The target is a SUKH-3 domain-containing protein.

Target sequence: MLSDKALDVLIRSGWYEGRKIDIKETISFLETRGFTIFSCVEKLLEEFGGIEYLYTKKDGTIESFHFIPETALGDILEREDFSEFEYWFQEPLVIIGEAYRRNMNLFMSASGIVYGEYGGYDLYKFGNNIYEALETLCMPKPAEKIKNPSLS

Starting nanobody, numbered sequentially along the chain: QVQLVESGGGSVQAGGSLRLSCAASGSTSGISAYGWYRQAPGKQRELVAAIFGRGRTAYADFVKGRFTISRDNAKNTVYLQMNSLKPEDTAVYYCKALNGGTYYDGSFGFYWGQGTQVTVSS

The two are predicted to dock like this:
């Protein structure tokens, strides 16, 4: 269930109730790059894929997030670069986007949890599903910083 | 579908060195990370070192530069070079591998070896 704030952000970013875009090219891209695609990722991309939100904060800082896996992965990251995060999170992950002016990679796990990684070592949980993660991003509010799962 | 066999353990005096090996066999093409863990009697198993896809490594704080993890992808083998060994390093050392899965078979999982004993005497 999305708050009025999150719905406002999404509608301004091109989302609409019942949105279901064609994701064949995005899925093909991710699979060619070595990712296994879970049904929760398919559902996320059908509804929110291609969404990008940019805004200027009161202090003049530009903030953003997007669900464009092609942009997040780019041409310099490889599937192997995600092995560390899968090791620590202990389940398979698919890159789904970026947050915080492209400073944080966003992943969805096979169980639908949305994680973020910042600076190579700082790990965050945005929500147990995409809707909770959207609340975290759109309000905005701080994501939950987590200790390395295999060390805690 | 992945088997891990550790070797290279044994007894050594304090200050000595040992090199552990962990050979992976079976469906190894999907292995994306390795780790070494240790367990002393009555204690919980703890991370020693891990190595990931681009060769990034992580070390437990107690290692303090004494151990080095490395891998040989052609041999599907991971190593732990242990130098300046102390009696508190006495433990069974276990190899762990992450199979990240392949696009076609979805075989994500973690696998453990049976362990190799390391004994450091004063």
């Amino acid at each position: 269930m999305l708050s009025d704030k999150a719905l406002d952000v999404l509608i301004r970013s091109g989302w609409y109730e019942g949105r279901k875009i064609d994701i064949k090219e995005t899925i093909s891209f991710l699979e060619t790059r070595g990712f296994t695609i879970f049904s929760c990722v398919e559902k996320l991309l059908e509804e929110f894929g291609g969404i990008e939100y940019l805004y200027t904060k009161k202090d003049g800082t530009i903030e953003s997030f997007h669900f464009i896996p092609e942009t997040a992965l780019g041409d310099i990251l490889e599937r192997e670069d995600f092995s560390e995060f899968e090791y620590w999170f202990q389940e398979p992950l698919v890159i789904i986007g970026e947050a915080y002016r492209r400073n944080m990679n966003l992943f969805m796990s096979a169980s639908g949890i949305v994680y973020g990684e910042y600076g190579g070592y700082d790990l965050y949980k945005f929500g147990n599903n995409i809707y909770e993660a959207l609340e975290t991003l759109c309000m905005p509010k701080p994501a939950e910083k987590i200790k390395n799962p295999s060390l805690s | 579908q992945v088997q891990l066999v550790e070797s290279g353990g044994g007894s050594v005096q304090a200050g000595g060195s040992l090199r552990l090996s962990c050979a992976a066999s079976g469906s190894t093409s999907g292995i994306s990370a390795y780790g070494w863990y240790r367990q002393a009697p009555g204690k919980q198993r703890e991370l020693v070192a891990a190595i990931f896809g681009r060769g990034r490594t992580a070390y437990a704080d107690f290692v303090k530069g004494r151990f080095t993890i490395s891998r040989d992808n052609a041999k599907n083998t991971v190593y732990l070079q242990m130098n300046s060994l102390k009696p508190e390093d006495t433990a069974v050392y276990y190899c762990k591998a992450l199979n990240g899965g392949t696009y076609y078979d979805g075989s994500f999982g973690f696998y453990w070896g049976q362990g190799t004993q390391v004994t450091v005497s004063s």

All structures and effects on binding described here are a model's predictions, not measurements.

F52L+R54S likely makes the nanobody a far looser binder than its parent, the starting design. Both replacements lie in CDR2, where F52 rests against the target's E84, Y87 and W88, and R54 forms a salt bridge with target D81. The mutant cannot be placed on the target with confidence, so its contacts are unknown. Leucine gives up the flat aromatic ring and serine the positive charge, and either loss could be responsible.

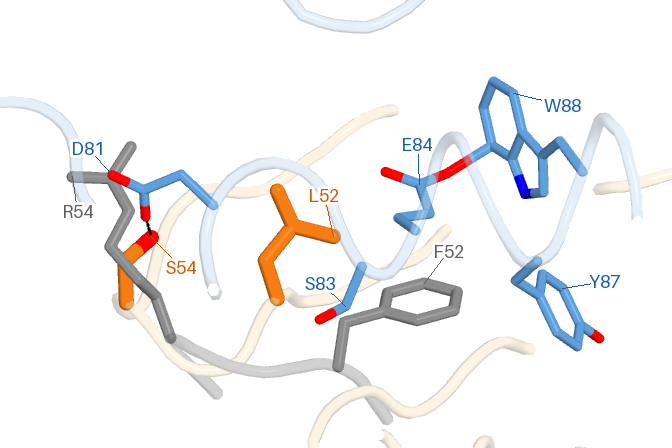
F52L+R54S near target D81, S83, E84, Y87 and W88, with old side chains in gray, new ones in orange and target residues in blue. These views use one predicted model apiece and draw its polar contacts as dashes; the text goes by what most predictions agree on, which may be fewer bonds.

For the F52V+R54N mutant, predicted affinity falls far below the parent's, and no reliable binding geometry emerges. Valine is hydrophobic but probably too short to span the target's Y87 and W88 as phenylalanine does. Asparagine can form hydrogen bonds, but it lacks arginine's reach and has no charge to offer target D81.

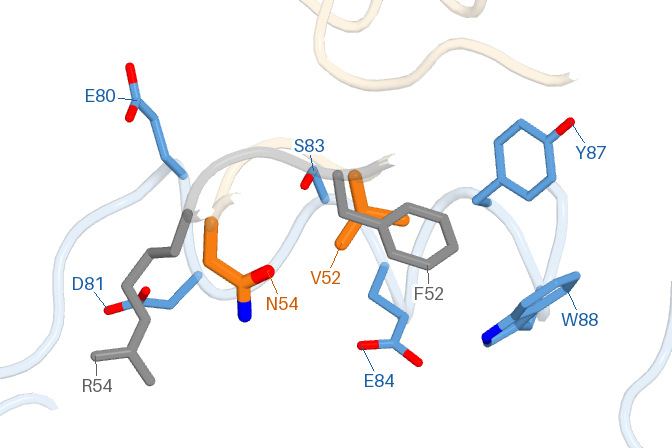
F52V+R54N laid onto the parent's pose, near target D81, E84, Y87 and W88.

Following Y59R+Y103K, modelled affinity increases over the parent's. In CDR2, Y59 has no consistent contact with the target, and the new arginine only grazes target S150. In CDR3, Y103 lies against target E31, whereas the lysine finds no steady partner. Added positive charge may suit this acidic surface, but the contacts do not explain the gain. This mutant becomes the parent.

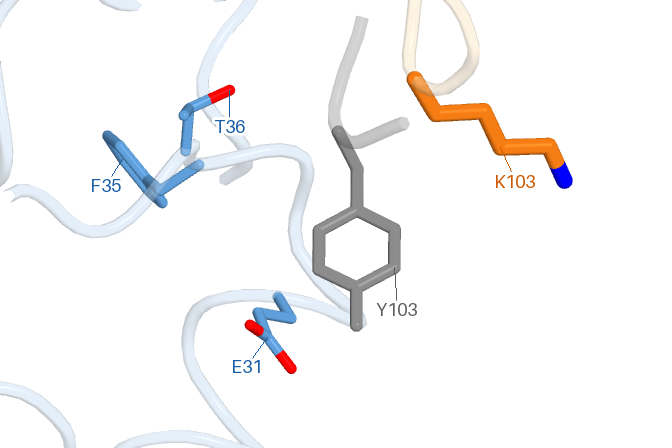
Y103K beside target E31, F35 and T36.

In the model, Y104D+G109A appears to boost binding over the new parent. Neither CDR3 position makes a lasting contact with the target before or after, so the cause is unclear. Alanine restricts the backbone more than glycine and might steady the loop between the binder's F108 and F110, but its effect cannot be separated from the aspartate's. Both replacements are carried forward, giving a parent with Y59R+Y103K+Y104D+G109A.

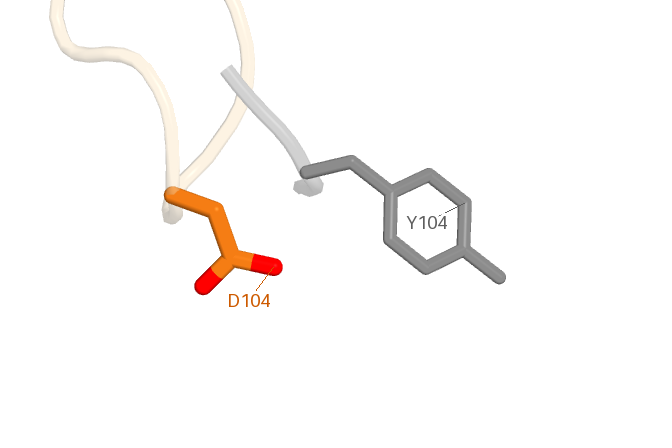
Y104D, with the old binder laid onto the new pose and no target residue close enough to draw.

The binder carrying F52Q+G53A is predicted to underperform this parent by a wide margin, and its position on the target is uncertain. Glutamine puts a polar amide where the binder's F52 meets the rings of target Y87 and W88. Next door in CDR2, G53 hydrogen-bonds through its backbone to target S83. Alanine has the same backbone atoms, but its methyl group could crowd the site or reshape the turn.

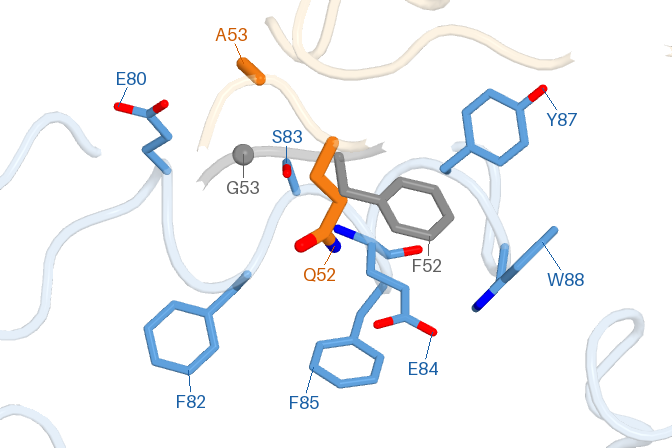
F52Q+G53A laid onto the parent's pose, near target S83, E84, Y87 and W88.

K103R+F108M likely makes a much looser binder than the parent, with no dependable predicted complex. The binder's K103 only brushes target E31 in the parent, and arginine preserves its charge. That points suspicion toward F108, also in CDR3, whose ring covers the target's E86, Q90, E91 and P92. Flexible methionine may be a poor substitute for that broad, rigid face.

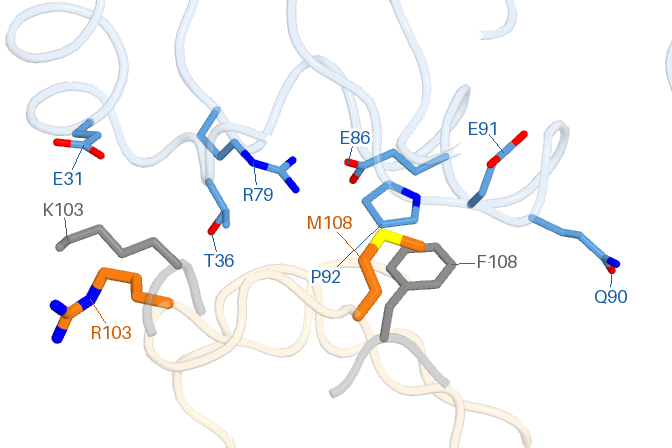
K103R+F108M with target E31, T36, E86, Q90, E91 and P92.

For the S32H+F110Y mutant, computed affinity drops steeply from the parent's, and the new contacts cannot be trusted. S32 in CDR1 lightly touches target S83, while F110 in CDR3 sits against target Y87 and Q90. Histidine adds bulk, and tyrosine adds a hydroxyl that is costly to bury without a hydrogen-bond partner. Either could disturb a close fit.

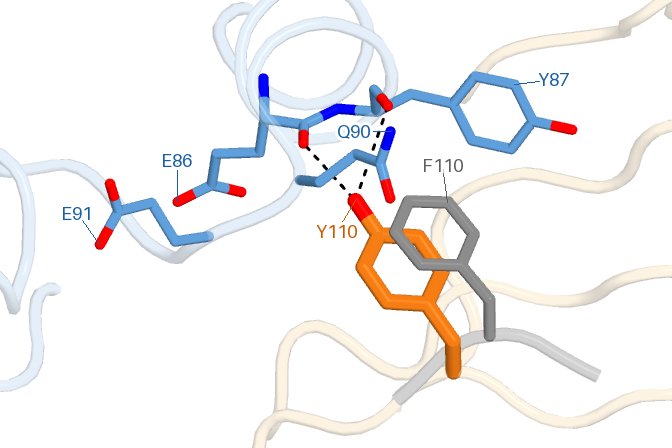
F110Y beside target E86, Y87, Q90 and E91.

After G53S+F108W, expected affinity decreases relative to the parent. The binder's W108 retains the phenylalanine's contacts and adds a hydrogen bond to target E86. In CDR2, S53 leans on target E80, but glycine's backbone bond to target S83 is gone. The binder's R54 also stops resting on E80, while its R56 gains a hydrogen bond to the backbone of target G120. The CDR2 rearrangement may cost more than the new bonds return, although tryptophan's bulk could contribute too.

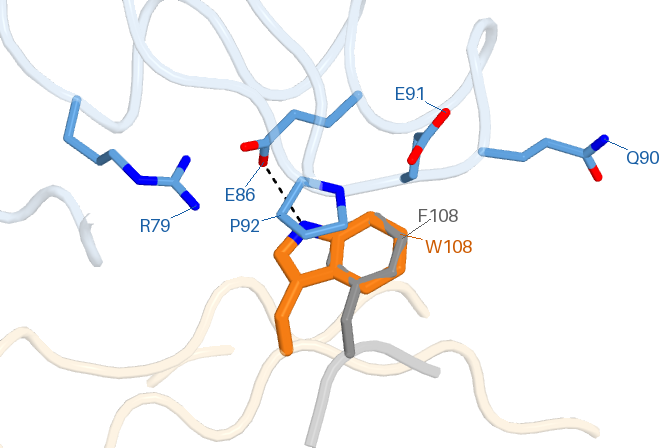
F108W among target R79, E86, Q90, E91 and P92.

By prediction, G100T+K103S appears to compromise binding. In the parent's CDR3, G100 makes a backbone hydrogen bond to target R79, whereas threonine merely skims target R79 and E86. Serine at 103 removes a positive charge and trades a faint contact with target E31 for one with T36. The binder's R56 gains contacts with target E84, G120 and Y121, but these seemingly fail to offset the lost bond or charge.

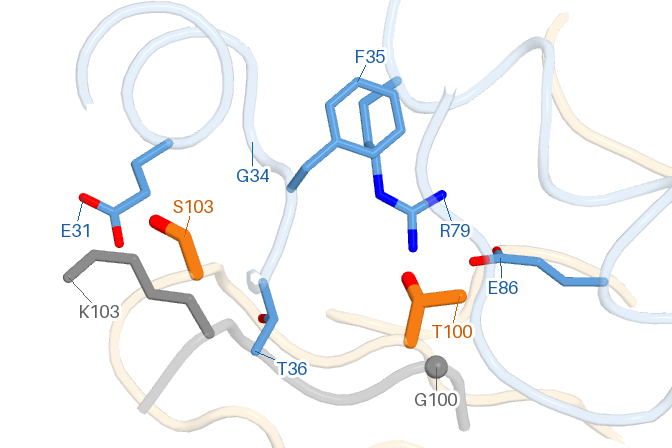
G100T+K103S near target E31, T36, R79 and E86.

The nanobody carrying R54Y+K103L falls short of the parent in modelled binding. In this parent, R54 forms salt bridges with an acidic cluster on the target, E78, E80 and D81. Tyrosine still lies against E80 and D81 and hydrogen-bonds to E78, but it is neutral, which suggests that filling the space is not enough. Leucine at 103 has no regular target contact and also removes a positive charge, so it may share the blame.

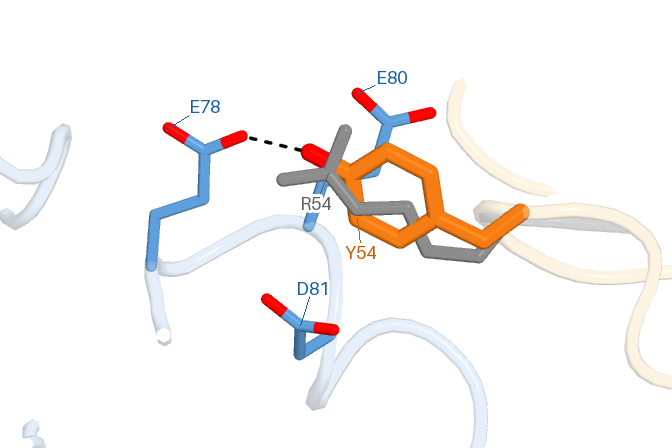
R54Y facing target E78, E80 and D81.

F108V+F110A is expected to bind far more loosely than the parent, and the model finds no convincing placement for it. Together, these CDR3 phenylalanines cover the target's E86, Y87, Q90, E91 and P92. Valine and alanine remain nonpolar but are much smaller, so they probably leave much of that surface uncovered.

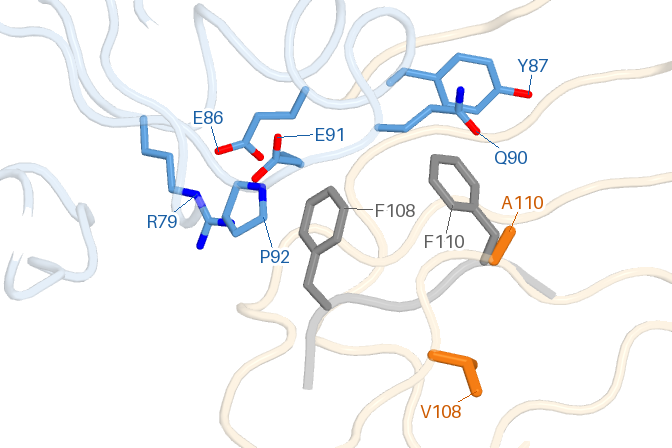
F108V+F110A laid onto the parent's pose, near target E86, Y87, Q90, E91 and P92.

For the L98A+F110V mutant, predicted affinity falls sharply against the parent's, leaving the bound arrangement unresolved. The binder's L98 and F110, both in CDR3, press on target Y87, with L98 also reaching E86 and F110 reaching Q90. Shortening both plausibly opens the hydrophobic wall around that tyrosine.

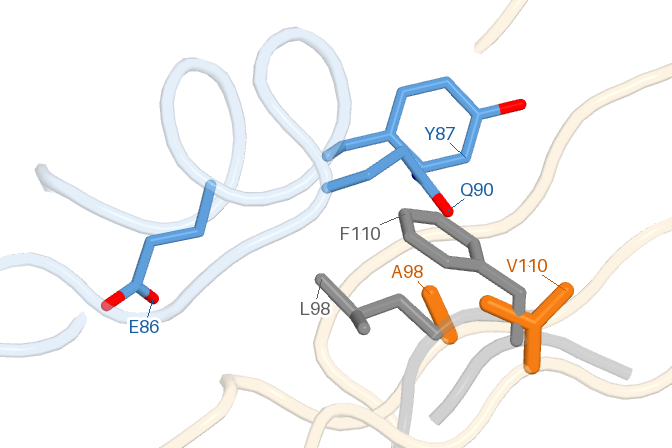
L98A+F110V around target E86, Y87 and Q90.

Following F108M+F110T, computed affinity decreases greatly from the parent's, and no trustworthy complex results. Methionine keeps much of the size of the binder's F108 but not its flat shape. Threonine is small and partly polar, an unlikely substitute for F110 against target Y87 and Q90. The result is consistent with a preference for aromatic rings in this part of CDR3.

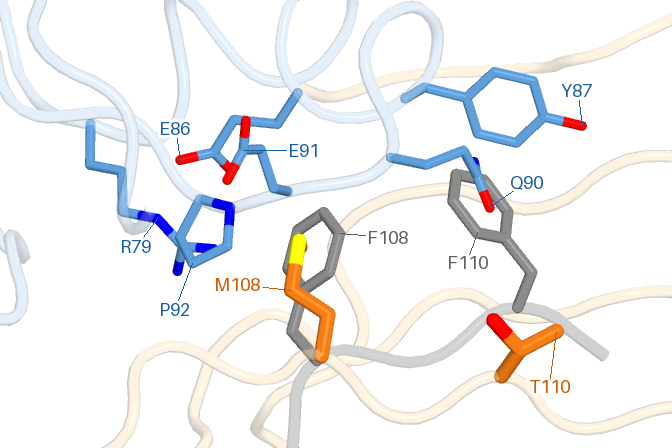
F108M+F110T beside target E86, Y87, Q90, E91 and P92.

In the model, R59L+L98Y appears to compromise binding severely. Leucine at 59 keeps arginine's glancing contact with target S150 but loses its charge. The binder's Y98 still meets target E86 and Y87 and adds a hydrogen bond to E86, and its R56 and A58 gain contacts too. However, binder G53 loses its bond to target S83, and binder F108 comes away from target E86 and Q90. The larger tyrosine may be prying neighbouring contacts apart, a cost that one would miss by inspecting only the replaced residue.

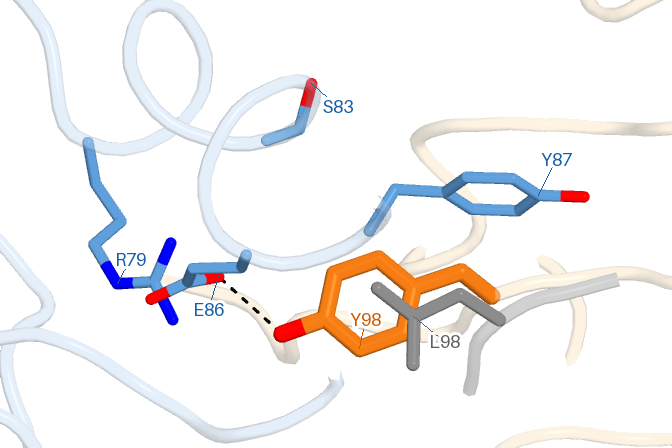
L98Y near target R79, S83, E86 and Y87.

The binder carrying A33Y+K96S is predicted to trail the parent badly, with no clear binding mode. A33 in CDR1 and K96 in CDR3 both nestle against target Y87. A tyrosine may not fit where alanine's methyl group sits, while serine lacks the long hydrocarbon stem that lysine can lay along a ring.

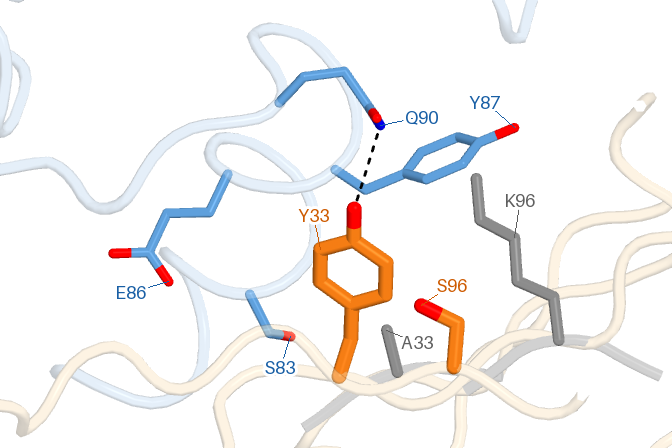
A33Y+K96S with target S83, E86, Y87 and Q90.

Y34Q+F110H likely loosens binding greatly compared with the parent, and the predicted complex is unreliable. Y34 in CDR1 makes only marginal contact with target Y87, though it could help support the binder's own loops. Histidine keeps a ring at 110, but a smaller, more polar one that may suit target Y87 and Q90 less well than phenylalanine.

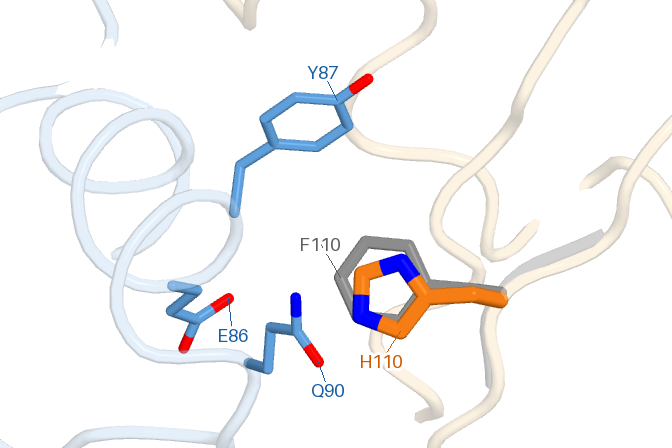
F110H next to target E86, Y87 and Q90.

For the G35F+R54N mutant, modelled affinity ends up far below the parent's, and its contacts remain undetermined. G35 in CDR1 lies just within reach of target Y87, where a phenyl ring may find no room. Asparagine at 54 also cannot reproduce arginine's salt bridges to target E78, E80 and D81.

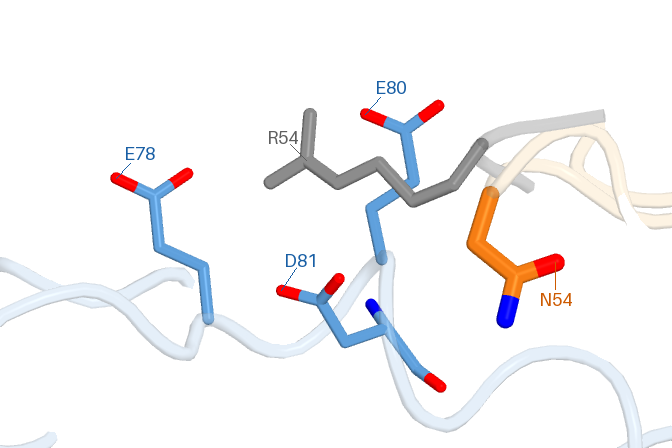
R54N laid onto the parent's pose, facing target E78, E80 and D81.

With F52V+T102S, expected affinity decreases drastically relative to the parent, and the model cannot settle on a bound structure. T102 in CDR3 scarcely meets target T36, and serine is a conservative replacement. Removing the binder's F52 ring from target E84, Y87 and W88 is the likelier cause, since every mutant lacking it fares very poorly, though none changes it alone.

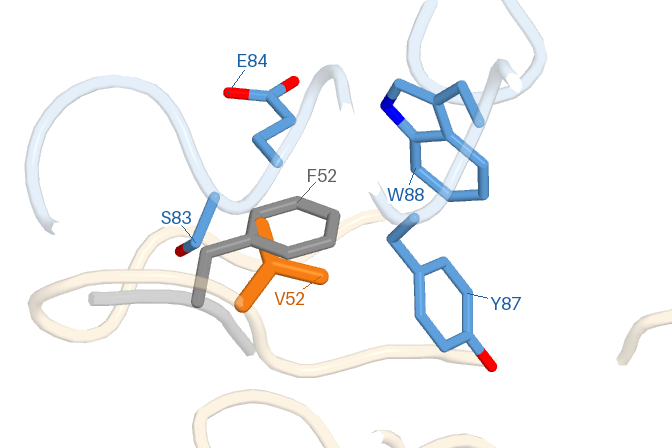
F52V beside target S83, E84, Y87 and W88.

The best design overall is therefore Y59R+Y103K+Y104D+G109A. It is predicted to bind far better than the starting nanobody, and its interface is modelled with confidence.

Final sequence: QVQLVESGGGSVQAGGSLRLSCAASGSTSGISAYGWYRQAPGKQRELVAAIFGRGRTARADFVKGRFTISRDNAKNTVYLQMNSLKPEDTAVYYCKALNGGTKDDGSFAFYWGQGTQVTVSS

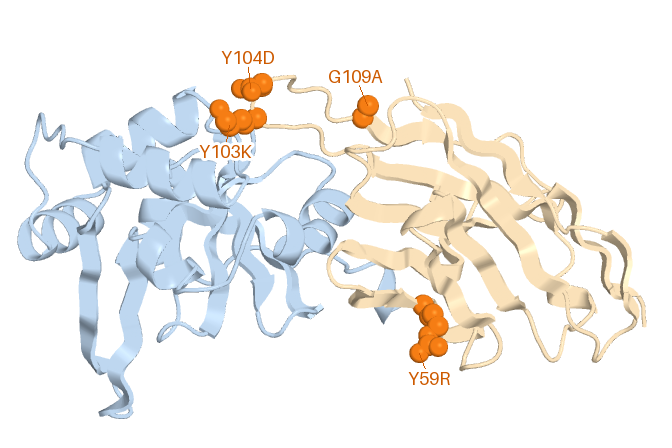
The final complex, with the target in pale blue, the binder in pale orange and side chains that differ from the start as orange spheres.

The predictions favor a binder that fits closely around the target's helical residues Y87 and W88. The binder's A33, F52, K96, L98 and F110 surround Y87, framework Y37 hydrogen-bonds to it, and F52 and framework L47 cover W88. Binder F108 extends the contact over target E86, Q90, E91 and P92. Because all replacements come in pairs, single-position preferences are inferences, but they point to phenylalanine at 52, 108 and 110, leucine at 98, a long side chain at 96 and small residues at 33 and 35.

Around this core, the predictions favor positive charge facing the target's acids, with binder R54 at E78, E80 and D81, and binder R56 at E84. They also favor glycine at binder positions 53 and 100, whose backbones hydrogen-bond to target S83 and R79, respectively. The predicted gains come from positions with little or no target contact, making the periphery the more promising place to explore. The changes to avoid are shrinking the core side chains or making them polar, crowding target Y87 with larger ones, neutralizing binder R54, and accepting a new hydrogen bond at the expense of the surrounding fit.